A leucine, set in a helix otherwise dotted with charges, marked the binding site on the target, a hydrophobin from Puccinia coronata f. sp. avenae. The binder was a helical miniprotein of 74 residues. All structures and binding changes described here were computed predictions, not measurements.

Target sequence: MQSSSFIALVALLLIQSQVAYSTFLCNDQSKIKSTVGYCMRKINTSDYIYKELRVWKKLGVEMIVMEANKAAPDLSGYTCPDTFLIVNRPVERRVCCQLPKSRATDGILMGYTETQIFQNCYARGT

Starting binder: DFEEEIRILIKILRYGYNPSLIDNAIRMIREALEEGGSREEREEKIRLLKEGAKELPEDYARQVRRIVREFEQQ

This is the structural model for those sequences.
């Protein structure tokens, strides 16, 4: 919990410093349920030094995902800054999705299968 | 180590956000008990699962306790 909270705080601060670089909307009328923006990348062998991510891989996780930041408190846009890191590696995709969310207070990082991403998301950029 | 793995599996069940992970987590719990190891290791796995079940939604807690009972009867 404490280590996860610290990592989340640092990642949040880094995201805020990079907000200006890539804003996207989740307003495609043909995909009205995919309203939440996400930053994602594929899970990688370098992630397996972390026991939790090693277990996630065994469970079938293929994509690790963070909800994108709001570009500003009262704006509808999302951002995944180009320099933002997910567990020390760059964001690979920016998408809008309908995905089940973690109820944990420290559930910033989430894991999904590629099939879940393919079925429930649409791309907004790399 | 099995201890950290079991805690992570319990965490997955506790928050329950991704249905495809939940079924796999329950399967991995059963596989961990099936692997056996020493008597001491099996007893510790059972203890961790019983403690973890107290924190789970009742449906998942019931499933975990059912698995544990199967291995206590061996």

That leucine, target Leu59, lay against Leu9 and Ile12 from the binder's first helix and Leu21, Asn24 and Met28 from its second. The loop between these helices reached the target strand around Gly111. The starting binder served as the current lead until a replacement bettered it.

The first step introduced Tyr17Arg, and the predicted verdict was weaker binding. In the binder's loop, tyrosine had rested against target Lys101, Ser102, Met110 and Tyr112 and hydrogen-bonded to the backbone of Gly111. Arginine only grazed target Pro100 and Lys101, suggesting that a flexible, charged chain could not stand in for the ring.

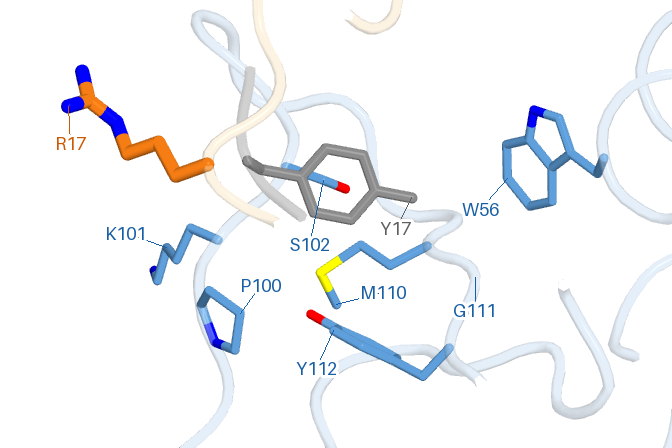
Tyr17Arg near target Lys101, Met110, Gly111 and Tyr112, with the old side chain gray, the new one orange and target residues blue. Each close-up shows one of several predicted models, with close polar atoms joined by dashes; only those that persist from model to model count as bonds in the text.

As for Ile8Thr, in the first helix, the variant was predicted to bind more tightly. Isoleucine had touched target Lys51, Glu52 and Val55; threonine kept the latter two, and binder Asn18 gained contact with target Tyr112. A smaller, more polar side chain may have suited these charged surroundings better. This variant became the current lead.

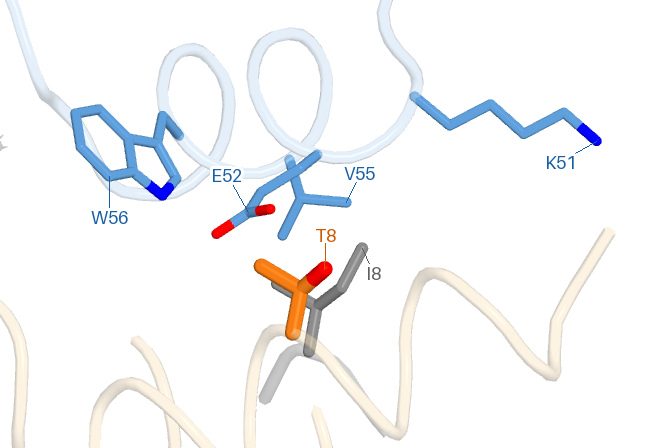
Ile8Thr beside target Lys51, Glu52, Val55 and Trp56.

With Tyr15Gln, the modelled grip on the target tightened. At the end of the first helix, tyrosine had leaned on target Ala104, whereas glutamine made a backbone-to-backbone hydrogen bond with target Arg103. Binder Arg14 gained a salt bridge to target Asp106, though binder Asp1 lost one to target Lys51. Removing the bulky ring perhaps let the helix settle against the target loop. The current lead now carried both Thr8 and Gln15.

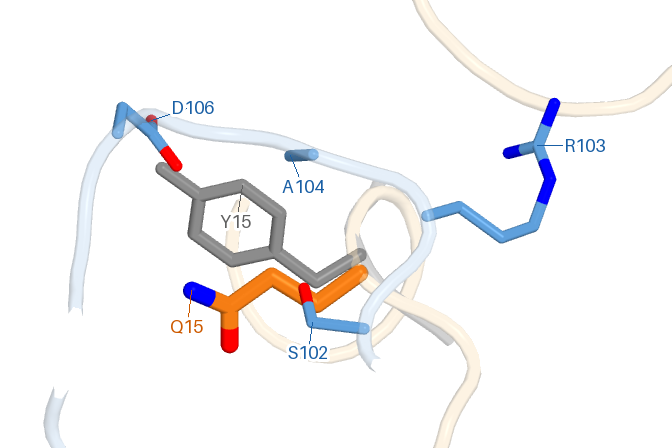
Tyr15Gln beside target Ser102, Arg103, Ala104 and Asp106.

The next step, Met28Val, was computed to be unfavorable for binding. Valine still met target Lys58 and Leu59 from the second helix, as methionine had, but the binder's new links to target Arg103 and Asp106 disappeared. A short side chain branching close to the backbone may have altered how the binder sat.

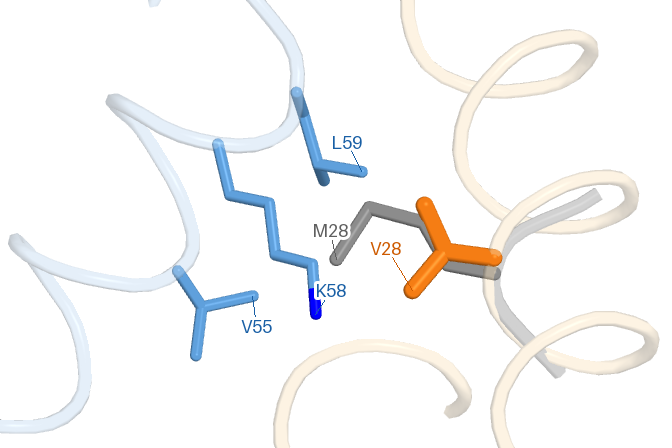
Met28Val with target Val55, Lys58 and Leu59.

When Met28Leu was introduced, the prediction was essentially no change in binding. Leucine held the same contacts with target Lys58 and Leu59 and left the distant polar links intact. Together with valine, this suggested that the position needed hydrophobic reach more than methionine itself. The current lead kept Met28.

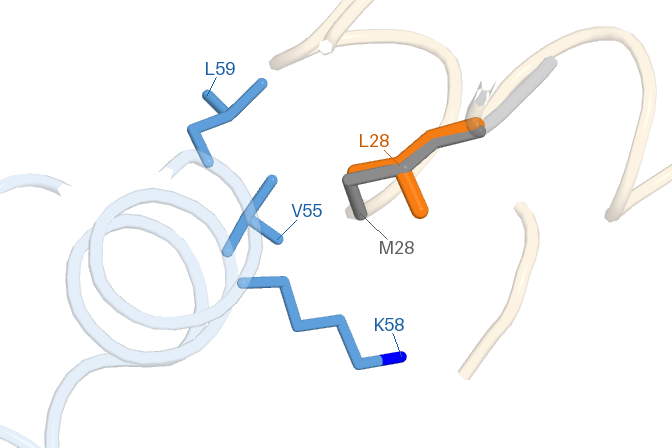
Met28Leu with target Val55, Lys58 and Leu59.

In the case of Arg14Pro, the binder was expected to hold the target far more loosely. The salt bridge to target Asp106 vanished, proline scarcely reached target Pro100, and the binder shifted position. Proline lacks a backbone amide hydrogen and tends to distort helices, so both shape and charge may have mattered.

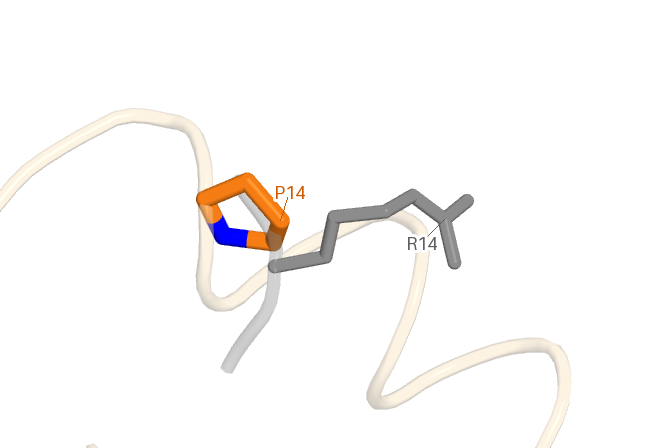
Arg14Pro, with the old binder laid onto the new pose.

The predicted grip of the Glu4Ala variant neither tightened nor loosened. Early in the first helix, glutamate had touched target Lys51 while sitting near the like charge of target Glu52. Alanine kept the contact and removed the repulsion, which had apparently cost little. The replacement was not carried forward.

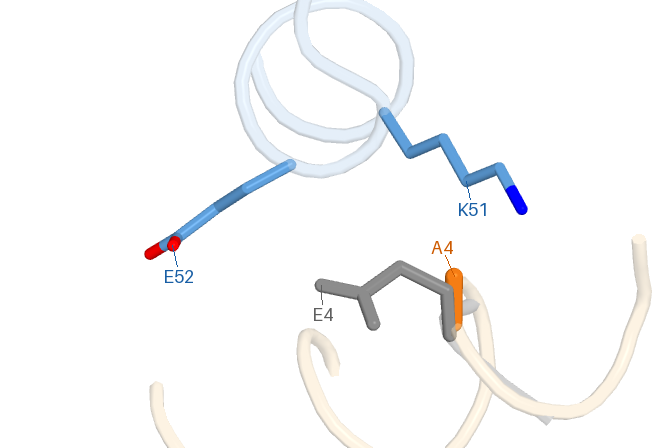
Glu4Ala next to target Lys51 and Glu52.

Leu21Val had a strongly unfavorable effect on modelled binding. Leucine had extended from the second helix to target Leu59 and Val61, but valine merely brushed target Leu59 and Thr113. The binder moved, and its Glu5 lost a salt bridge to target Lys58. Valine was probably too short to fill this hydrophobic patch.

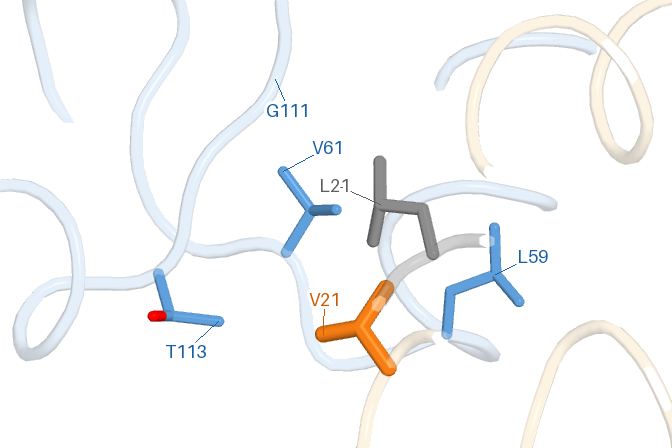
Leu21Val among target Leu59, Val61, Gly111 and Thr113.

Once Asn24Tyr was introduced, the computed verdict was a large loss of binding. Asparagine had both touched target Leu59 and hydrogen-bonded to its backbone. Tyrosine kept the touch without the bond, and binder Ile12 came away from the same leucine. A compact amide seemed to offer a geometry that the large ring could not.

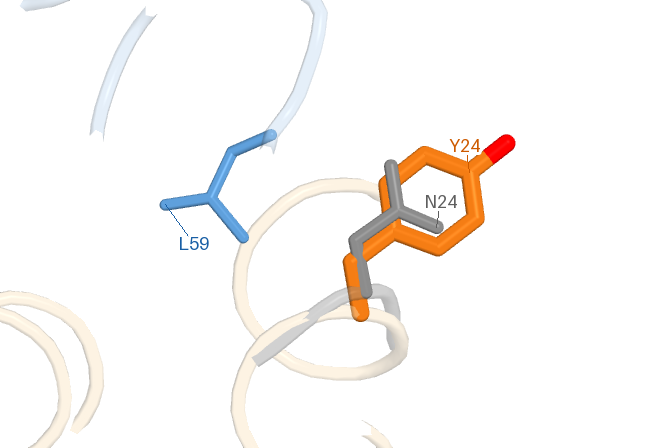
Asn24Tyr against target Leu59.

As for Tyr17Phe, the variant was predicted to bind much more loosely. Phenylalanine preserved the ring's contacts with target Pro100, Ser102, Met110 and Tyr112, but the hydrogen bond to target Gly111 was gone, and binder Asn18 parted from target Tyr112. Since the two side chains differ only by a hydroxyl, that group probably anchored the loop.

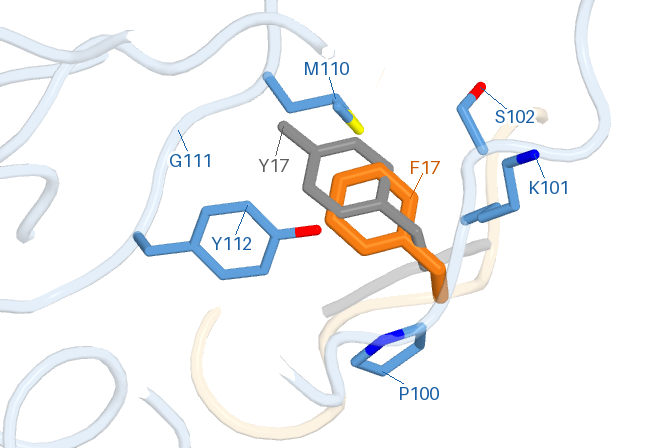
Tyr17Phe amid target Pro100, Ser102, Met110, Gly111 and Tyr112.

With Lys11Arg, the modelled grip stayed about the same. Either residue formed a salt bridge from the first helix to target Glu52, so the shape of the positive group appeared to matter little. The current lead retained lysine.

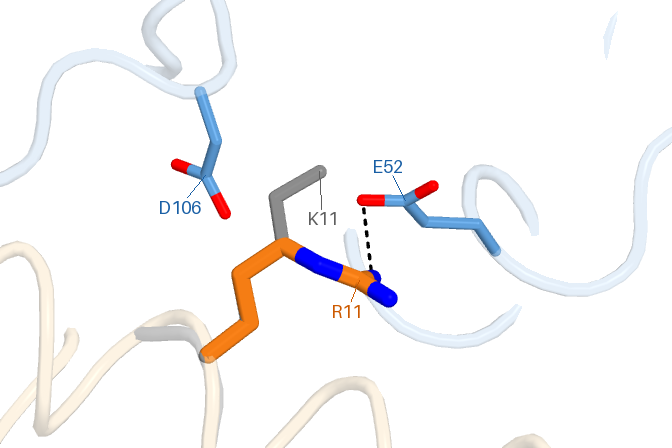
Lys11Arg with target Glu52 and Asp106.

The replacement Gln15Lys was computed to be unfavorable for binding. Lysine kept the backbone bond to target Arg103, while adding contact with target Ser102 and a hydrogen bond to the backbone of target Leu109. These contacts did not explain the decline, a reminder that a busier interface need not be a better one. Gln15 stayed.

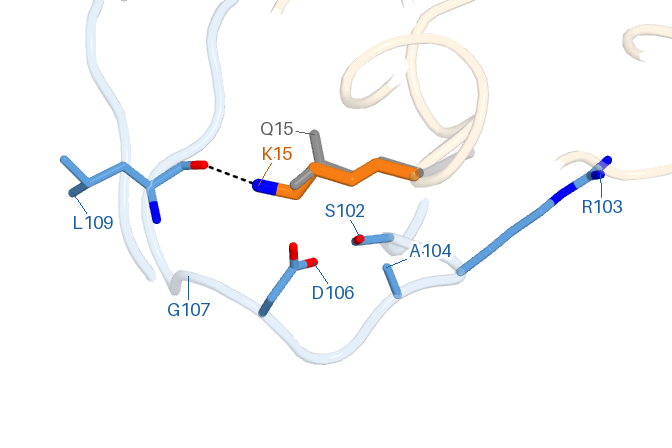
Gln15Lys near target Ser102, Arg103 and Leu109.

When Ile12Ala was introduced, predicted binding was severely impaired. Isoleucine had pressed against target Leu59, which alanine hardly reached, and binder Asn18 lost contact with target Tyr112. Trimming the side chain probably left a gap in the hydrophobic center of the interface.

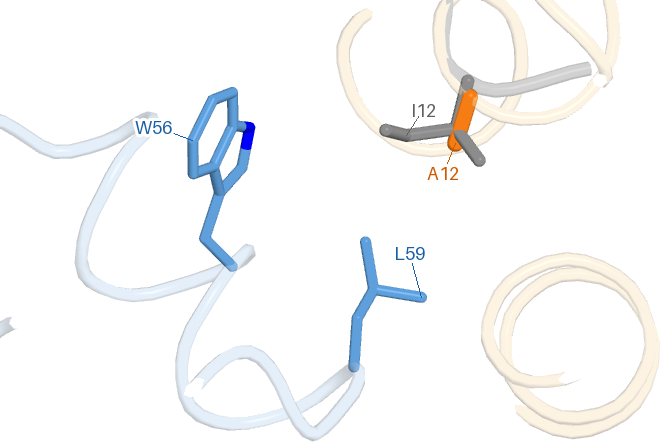
Ile12Ala beside target Trp56 and Leu59.

In the case of Tyr17Ile, far looser binding was expected. Isoleucine gave up tyrosine's packing and hydrogen bond, only skimming target Pro100 and Gln116. The binder shifted, breaking the links from its Arg14, Gln15 and Asn18 to target Asp106, Arg103 and Gly111, respectively. Hydrophobic character alone seemed insufficient here.

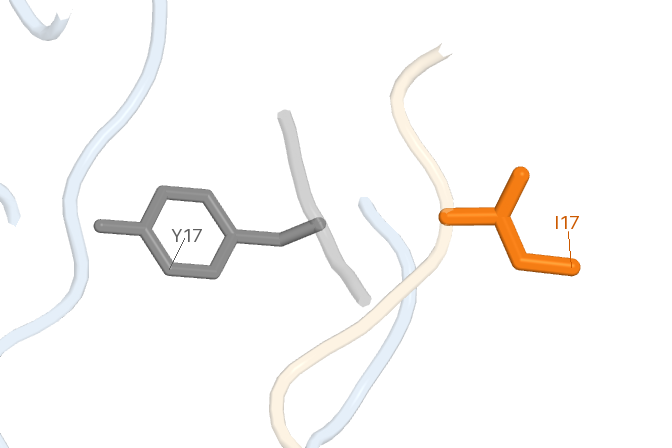
Tyr17Ile, with the old binder superimposed on the new pose.

The computed grip of the Ser20Phe variant was little changed. Serine, in the second helix, had made only glancing contact with target Gln116. Phenylalanine reached target Gly60 and Thr113, while binder Tyr17 lost touch with target Pro100. The added bulk brought no apparent net benefit, and the current lead kept serine.

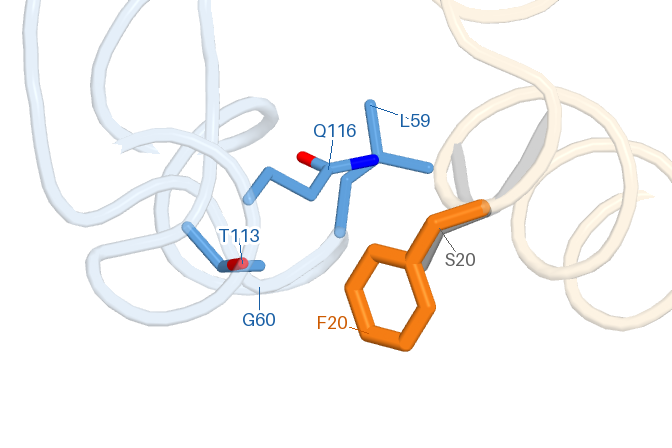
Ser20Phe near target Leu59, Gly60, Thr113 and Gln116.

Tyr17Val was highly unfavorable for predicted binding. Valine still lay against target Pro100 and Ser102, but no longer engaged Met110, Gly111 or Tyr112 on the target strand. Every replacement tried here lost the bond to target Gly111, consistent with a need for a hydroxyl held out on a rigid ring.

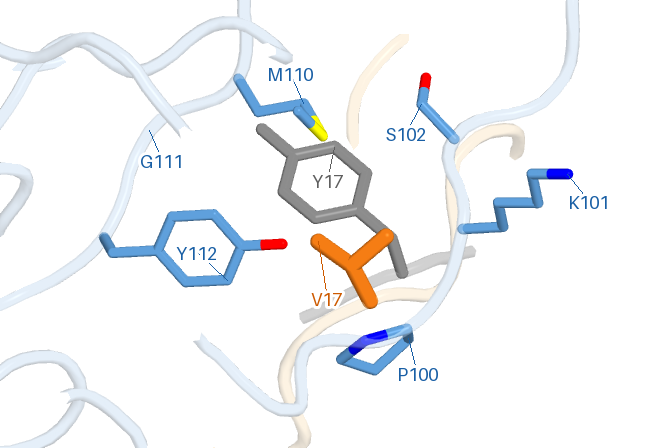
Tyr17Val with target Pro100, Ser102, Met110, Gly111 and Tyr112.

With Glu5Gly introduced, the modelled verdict was a sharp fall in binding. Glutamate had rested on target Val55 and paired with the charge of target Lys58. The variant could not be placed reliably on the target, so its contacts were unknown. Glycine removes the side chain and tends to destabilize helices, and either effect could have contributed.

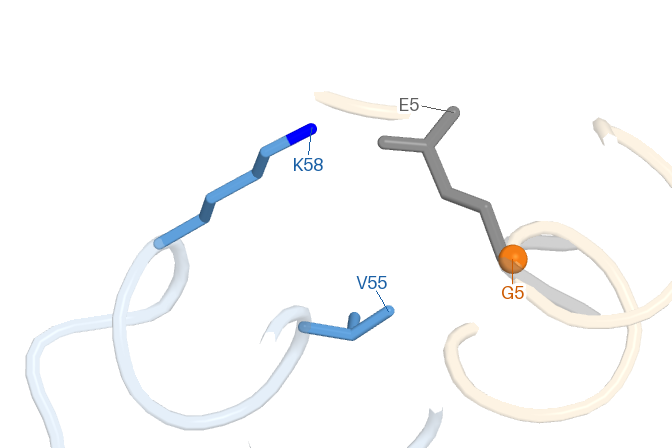
Glu5Gly laid onto the earlier design's pose, near target Val55 and Lys58.

As for Ile12Leu, the binder was predicted to hold on far more weakly. Leucine touched target Leu59 just as isoleucine had, although binder Tyr17 lost contact with target Pro100. That small difference did not account for so large a drop. Taken with alanine, it suggested that the position depended on isoleucine's shape as well as its size.

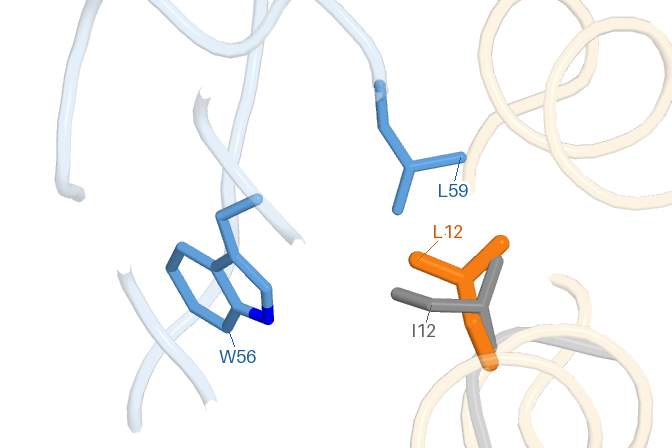
Ile12Leu beside target Trp56 and Leu59.

The best design overall carried Ile8Thr and Tyr15Gln. It was predicted to bind far better than the starting binder, and its interface was modelled with confidence.

Final binder: DFEEEIRTLIKILRQGYNPSLIDNAIRMIREALEEGGSREEREEKIRLLKEGAKELPEDYARQVRRIVREFEQQ

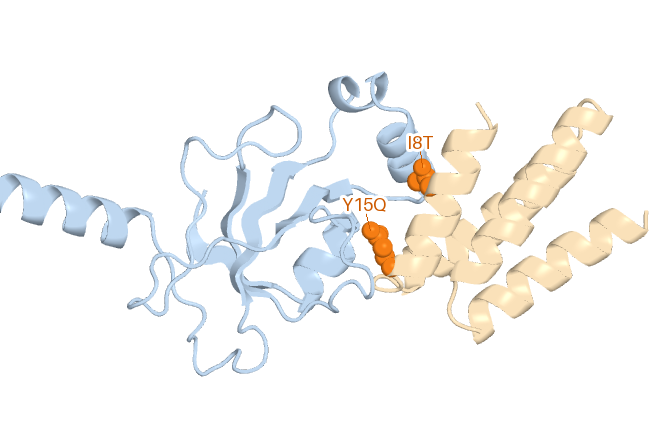
The whole final complex, with the target pale blue, the binder pale orange and side chains that differ from the start as orange spheres.

Against this target, the predictions favored a close fit around target Leu59, with isoleucine at binder position 12, leucine at 21, a hydrogen-bonding asparagine at 24 and methionine or leucine at 28. In the binder's loop they favored tyrosine at 17, supplying both a ring and a bond to target Gly111. Around this center, they preferred modest polar side chains on the binder, threonine at 8 and glutamine at 15, alongside complementary charges: glutamate at 5, lysine or arginine at 11 and arginine at 14. Binder positions 4 and 20 tolerated the replacements tried. The changes to avoid, by these predictions, were shortening the central hydrophobic side chains, reshaping the one at 12, giving up tyrosine at 17, and placing a bulky ring at 24, lysine at 15, glycine at 5 or proline at 14.